# Reviewing minibinder edits against a Sphingomonas DUF4440 protein

The target is a DUF4440 domain-containing protein from an unclassified Sphingomonas, possibly a single domain of it.

Target sequence: MRGSIIVAAMAASGAASGAPMAAQAQAVPAAAPASAADPLVDPFFDALKRGQVVQALAGLTKAAPLLGKRIADADELPKQIQAALDGYGPVLAWERIETTPLGSLLRRDTWLVQHRDYVTRWRFVYARTASGWTLTSFVFDDQVPSWFD

The site spans an N-terminal strand, a sheet face bearing arginines and valines, a helical patch and the C-terminal tail. The binder has 92 residues.

Starting binder: QRRREEEERRRRNAAAVIRLLETSNALDDFFRIMLGSGERLRRARVLSARQLSPDGSNYIALVEYELRTGRGRTYTNRAYLLVRVDPALLAA

Modelled complex:
């Protein structure tokens, strides 16, 4: 660690920065298996499903002490997530599609999130610390064509 | 008078944070961890920064970044980053 500058990432709003999407038909869902329960992500997306963005972010603070205190001070974060909910509709379902380890100390989980009117991709990065796995960062986007690359 | 000086100091510090982010490896290191396989950071630029804590150690920064995918597609996105910095670096 450099010691002087520490960056802890927060999600970007894809709804505000994404190109207009031409897709308007509901895709027939693939027969994907249900994701295994996740003690952090499930409560987070459950709260988003209820429209409770601030509560959803507060729930992440329990798993991310470094991130959590700063989340509470940053009005920009819930506004960005709320903008995504306003643009794509409420969260309906979510599934983990990938888990990528980086050595034994880092892990990135990738989730697809079904909204009423679109799909977003969310990525959560965890680090293994002396106190266990802790969430270090997450982002989301709506750049669907790039996801097939 | 004091409020005006404090606001000017906060603006100077936020500008210094932007310069530190853009001249250090911090953004590259962050995105190297965050991006999935096949995605590469092409560039990142800090659009704004705001002080969060009274002691000047914590900021939220709006970062515009450009990615390149494995098939050569590029796209631009924005993210808010929570940044912690040693305030002594801002005074120098």
């Amino acid at each position: 660690m450099r010691g002087s500058i520490i960056v802890a990432a927060m999600a970007a709003s894809g709804a505000a920065s994404g190109a207009p999407m031409a897709a308007q038909a509901q895709a027939v869902p693939a027969a994907a298996p249900a994701s295994a329960a996740d003690p952090l992500v499930d409560p987070f997306f459950d709260a988003l499903k209820r429209g409770q963005v601030v509560q959803a972010l507060a729930g992440l603070t329990k798993a991310a002490p470094l991130l959590g205190k700063r989340i509470a001070d940053a009005d920009e974060l819930p506004k960005q997530i709320q903008a995504a909910l306003d643009g794509y509709g409420p969260v309906l379902a979510w599934e983990r599609i990938e888990t990528t380890p980086l050595g034994s100390l880092l892990r990135r989980d990738t989730w697809l999130v079904q909204h009423r009117d679109y799909v977003t991709r969310w990525r959560f990065v965890y680090a293994r610390t002396a106190s266990g796995w802790t969430l270090t960062s997450f982002v989301f986007d709506d750049q669907v064509p790039s996801w097939f690359d | 008078q004091r409020r005006r000086e404090e606001e000017e100091r906060r603006r100077r510090n936020a500008a210094a944070v932007i310069r530190l982010l853009e001249t250090s490896n911090a953004l590259d290191d962050f995105f190297r961890i965050m991006l999935g396989s096949g995605e590469r950071l092409r560039r990142a630029r800090v659009l704004s920064a705001r002080q969060l804590s009274p002691d000047g150690s914590n900021y939220i920064a709006l970062v515009e970044y450009e990615l390149r995918t494995g098939r050569g597609r590029t796209y631009t996105n924005r993210a808010y980053l929570l940044v912690r910095v040693d305030p002594a670096l801002l005074a120098a």

All structures and binding outcomes here are computed, not measured. Each trial edits the incumbent, the best binder so far.

## Ile33Leu + Tyr80Phe

Binder Ile33 packs on target Val125 and hydrogen-bonds through its backbone to Arg108. Binder Tyr80 pairs backbones with target Met10 and rests against Glu76 and Gln80. The variant is predicted to be the weaker binder. Both replacements keep these contacts, but binder Ile60 loses target Leu77, perhaps through a shift in packing.

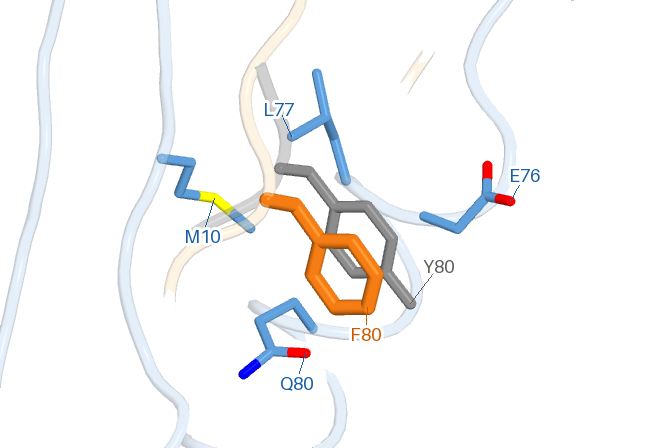
Tyr80Phe, with the old side chain gray, the new one orange, and target Met10, Glu76, Leu77 and Gln80 blue. Throughout, dashed lines are the polar contacts of just the one model drawn; a bond that most other predictions lack is treated as absent in the text.

## Glu39Asn + Arg50Gln

Binder Glu39 forms salt bridges with target Arg121 and Arg123, and binder Arg50 with target Glu76. The edits yield a much looser modelled binder, with no reliable placement. Neutral amides cannot form salt bridges, a likely cause, though either loss could dominate.

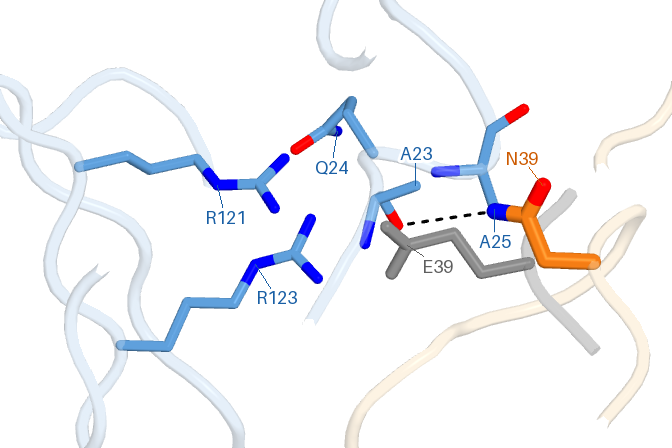
Glu39Asn with target Arg121 and Arg123.

## Phe30Ile + Leu81Met

Binder Phe30 and Leu81 both pack on target Val7 and Ala9. Predicted binding deteriorates sharply, and the docking becomes uncertain. Both replacements are hydrophobic, so shape may matter at this patch.

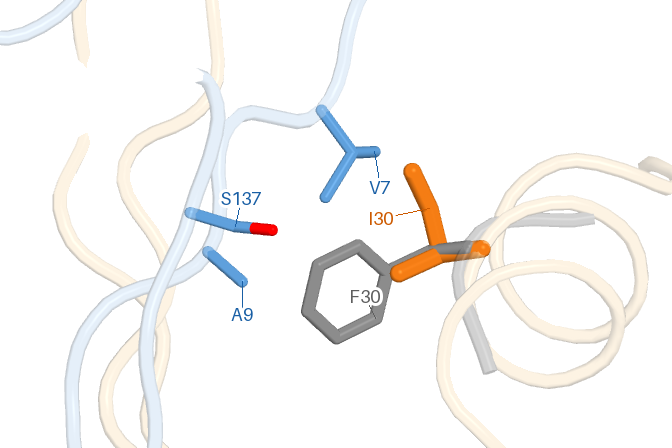
Phe30Ile, overlaid on the earlier pose, with target Val7, Ala9 and Ser137.

## Met34Gln + Arg71Lys

Binder Met34 lies against target Val125, Ser137, Phe138 and Val139, and binder Arg71 against target Asp149. This variant is modelled as the stronger binder and becomes the incumbent. Gln34 retains target Val139 and hydrogen-bonds to Ser137 and the Arg123 backbone, while Lys71 stays on Asp149. An amide plausibly suits this partly polar surface, although the edits are not tested separately.

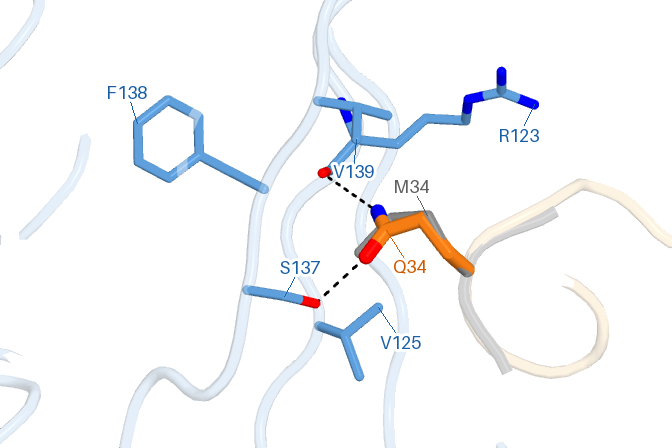
Met34Gln with target Arg123, Val125, Ser137, Phe138 and Val139.

## Ala26Phe + Gln34Asp

Binder Ala26 grazes target Ile5 and Val7, and Gln34 makes the contacts just described. The pair gives a far looser predicted binder, without a dependable pose. Phenylalanine may crowd the target strand, or the shorter, charged aspartate may fail to reproduce glutamine's hydrogen bonds.

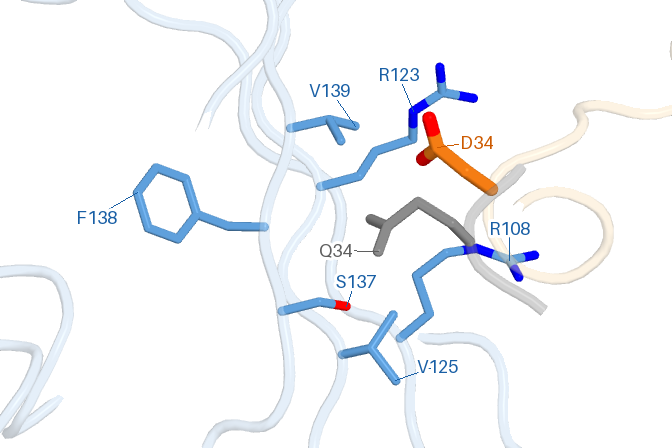
Gln34Asp, overlaid on the earlier pose, with target Arg123, Ser137 and Val139.

## Asp29Ile + Tyr75Thr

Binder Asp29 has no consistent target partner, while binder Tyr75 hydrogen-bonds to target Arg121 and packs on Gln143 and Ser146. Computed binding falls steeply, and no convincing complex emerges. Threonine keeps a hydroxyl but probably lacks tyrosine's reach; Ile29 may also contribute.

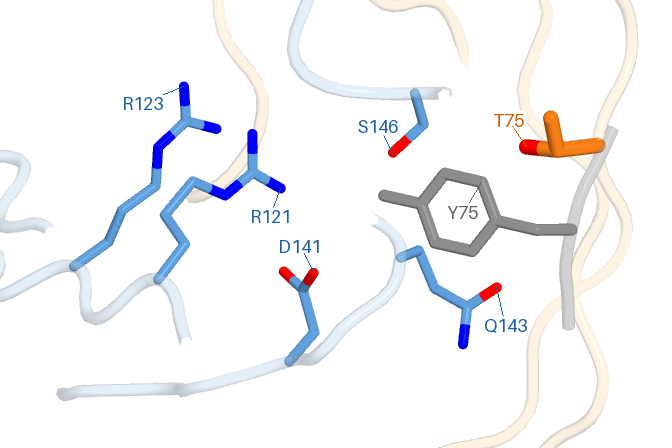
Tyr75Thr with target Arg121, Gln143 and Ser146.

## Phe30Arg + Tyr65Met

In the incumbent, Phe30 covers target Val7, Ala8, Ala9 and Ser137; binder Tyr65 makes no lasting target contact. The variant is expected to bind far more weakly, and its position is unresolved. A charge on this mostly nonpolar patch is probably costly, though Met65 could also disturb the binder's fold.

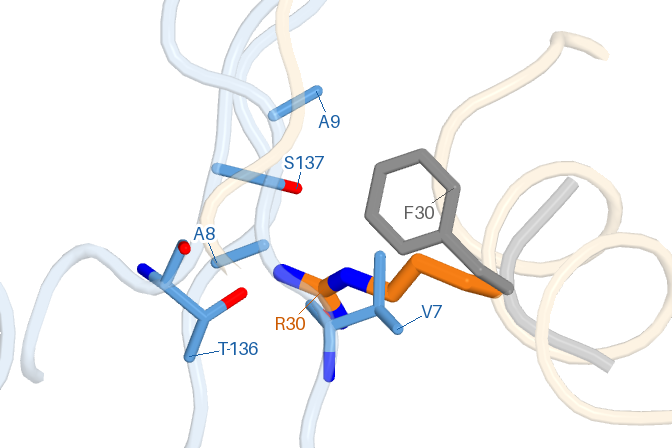
Phe30Arg, overlaid on the earlier pose, with target Val7, Ala8, Ala9 and Ser137.

## Leu81Phe

Binder Leu81 packs on target Val7 and Ala9. The edit yields a predicted binder about equivalent to the incumbent and is not kept. Phe81 only brushes target Val7 and Ala8, while binder Phe30 gains target Val139. The two changes may offset each other.

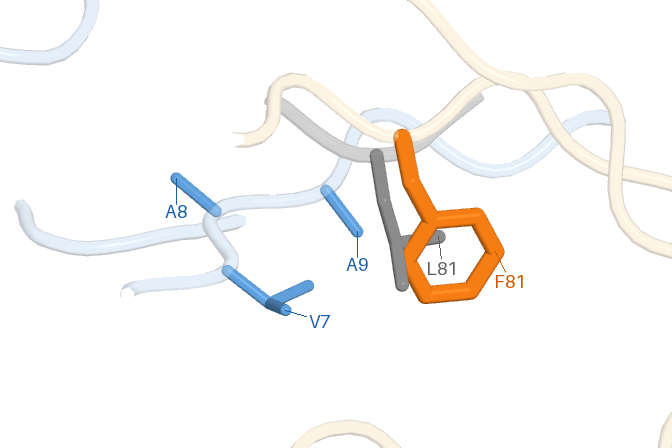
Leu81Phe with target Val7, Ala8 and Ala9.

## Ile33Arg + Glu39Asp

Binder Ile33's backbone bonds to target Arg108, and binder Glu39 bridges target Arg121 and Arg123. Modelled binding deteriorates badly, leaving no trustworthy pose. Arg33 could repel the target's arginines, and Asp39, one carbon shorter than glutamate, could fall short of them.

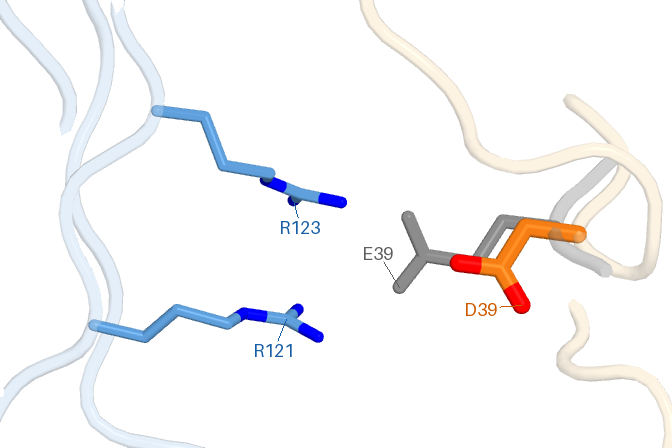
Glu39Asp, overlaid on the earlier pose, with target Arg121 and Arg123.

## Ser24Val + Tyr75His

Binder Ser24 lightly touches target Ile5, and binder Tyr75 engages target Arg121, Gln143 and Ser146. The variant is much the weaker binder in prediction, with uncertain docking. Histidine, like threonine, is shorter than tyrosine and may miss these partners, but Val24 could share the blame.

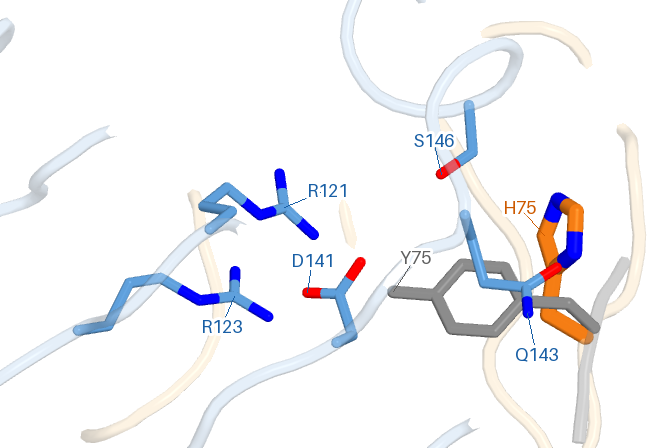
Tyr75His, overlaid on the earlier pose, with target Arg121, Gln143 and Ser146.

## Phe30Met

Binder Phe30 sits on target Val7, Ala8, Ala9 and Ser137. This single edit yields a far looser computed binder that cannot be placed reliably. Methionine is hydrophobic too, so the ring's broad, rigid shape appears important.

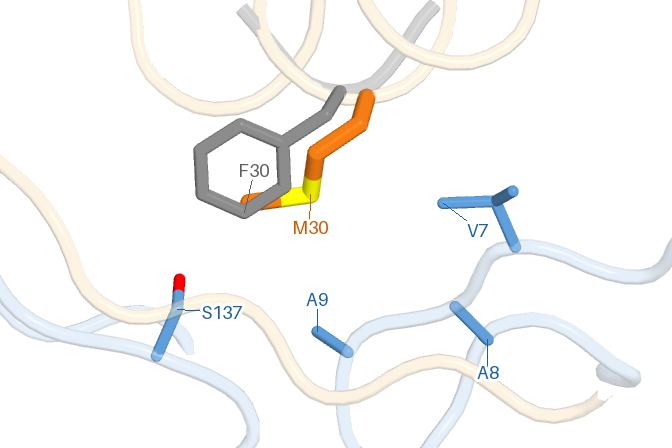
Phe30Met with target Val7, Ala8, Ala9 and Ser137.

## Phe30Asn + Val83Ile

Binder Phe30 occupies the same patch, and binder Val83 skims target Ile5, Ile6 and Val7. Predicted binding drops heavily, with no well-defined complex. Small, polar asparagine fits the pattern of losses whenever the ring goes, although Ile83's effect is not isolated.

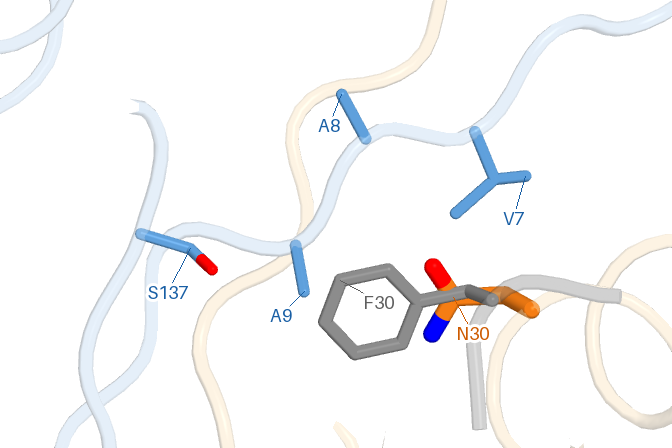
Phe30Asn with target Val7, Ala8, Ala9 and Ser137.

## Ile33Met + Ala79Arg

Binder Ile33 holds target Arg108 through its backbone, and binder Ala79 just reaches target Ala11 and Ala12. The variant is predicted to be far weaker, and its pose is doubtful. Arginine may be too bulky beside the target chain, or losing isoleucine may unsettle the binder's helix packing.

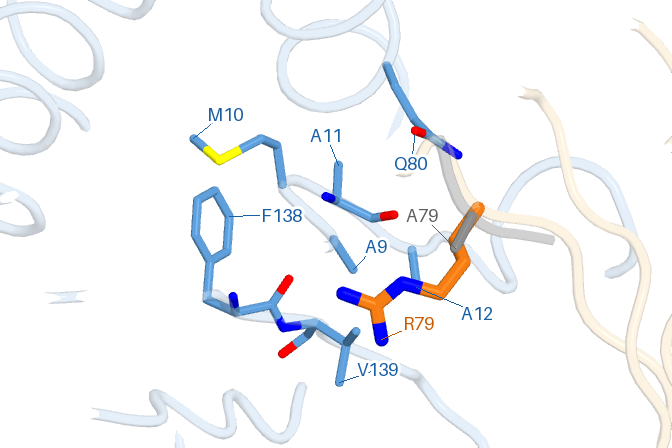
Ala79Arg, overlaid on the earlier pose, with target Ala9, Met10, Ala11 and Ala12.

## Leu67Tyr

Binder Leu67, on the second strand, has no regular contact with the target. The edit yields a tighter modelled binder, which becomes the incumbent. Tyr67 hydrogen-bonds to target Gln143 and Ser146, probably because its longer, hydroxyl-tipped side chain spans the gap.

Other contacts shift too. Binder Tyr75 gives up packing on target Gln143 for Pro145, which binder Arg73 releases, and gains a hydrogen bond to target Asp149. Binder Ser37 adds one to target Arg108.

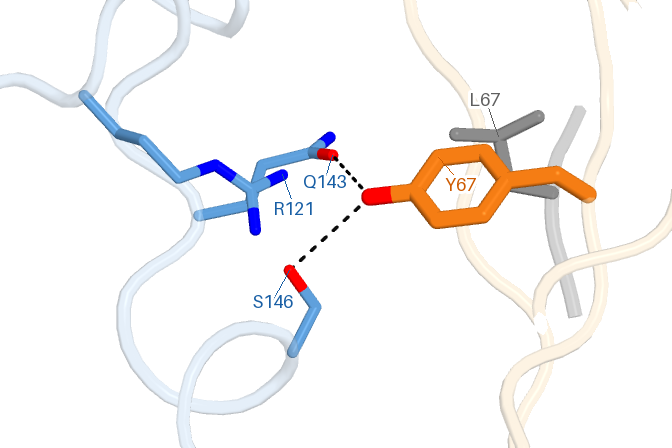
Leu67Tyr with target Arg121, Gln143 and Ser146.

## Asn58Asp + Ala92Gln

Binder Asn58 rests on target Arg70, while the binder's terminal Ala92 has no stable partner. Predicted binding improves, and both edits are kept. Asp58 preserves the packing and adds a salt bridge to Arg70. That is the likelier cause, since Gln92 also lacks a partner, but neither is tested alone. The gain comes despite binder Tyr80 losing its backbone bond to target Met10, and binder Arg84 its packing on target Ile6.

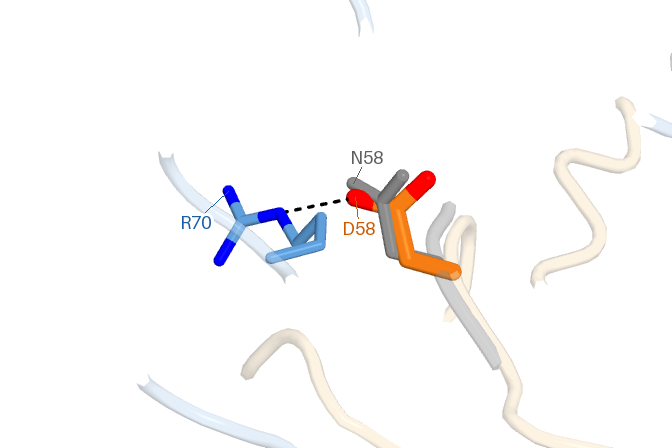
Asn58Asp with target Arg70.

## The resulting design

The best design carries Met34Gln + Asn58Asp + Leu67Tyr + Arg71Lys + Ala92Gln. It is predicted to bind far better than the starting binder, with a confidently modelled interface.

Final binder: QRRREEEERRRRNAAAVIRLLETSNALDDFFRIQLGSGERLRRARVLSARQLSPDGSDYIALVEYEYRTGKGRTYTNRAYLLVRVDPALLAQ

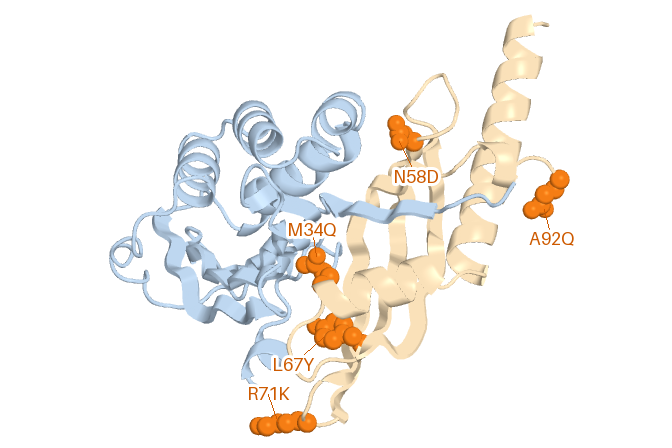
The final complex, target pale blue and binder pale orange, with side chains that differ from the start as orange spheres.

## What this target wants

The predictions favor a binder whose residues 82, 84 and 86 pair backbones with target Ala8, Ile6 and Ser4, with Phe30 packed on target Val7 and Ser137. Nearby, binder position 81 accepts leucine or phenylalanine.

Around that core, they favor matched charges: binder Glu39 with target Arg123, Arg50 with Glu76, Asp58 with Arg70, and Arg73 with Asp149. Long polar side chains suit the remaining surface, with binder Gln34 at target Ser137, and binder Tyr67 and Tyr75 along the target's tail. Support is firmest for Phe30 and Tyr67, whose positions are tested by single edits.

The main thing to avoid is replacing binder Phe30. Paired edits also caution against neutralizing the salt bridges, shortening binder Gln34, Glu39 or Tyr75, changing Ile33, and adding bulk at Ala26 or Ala79.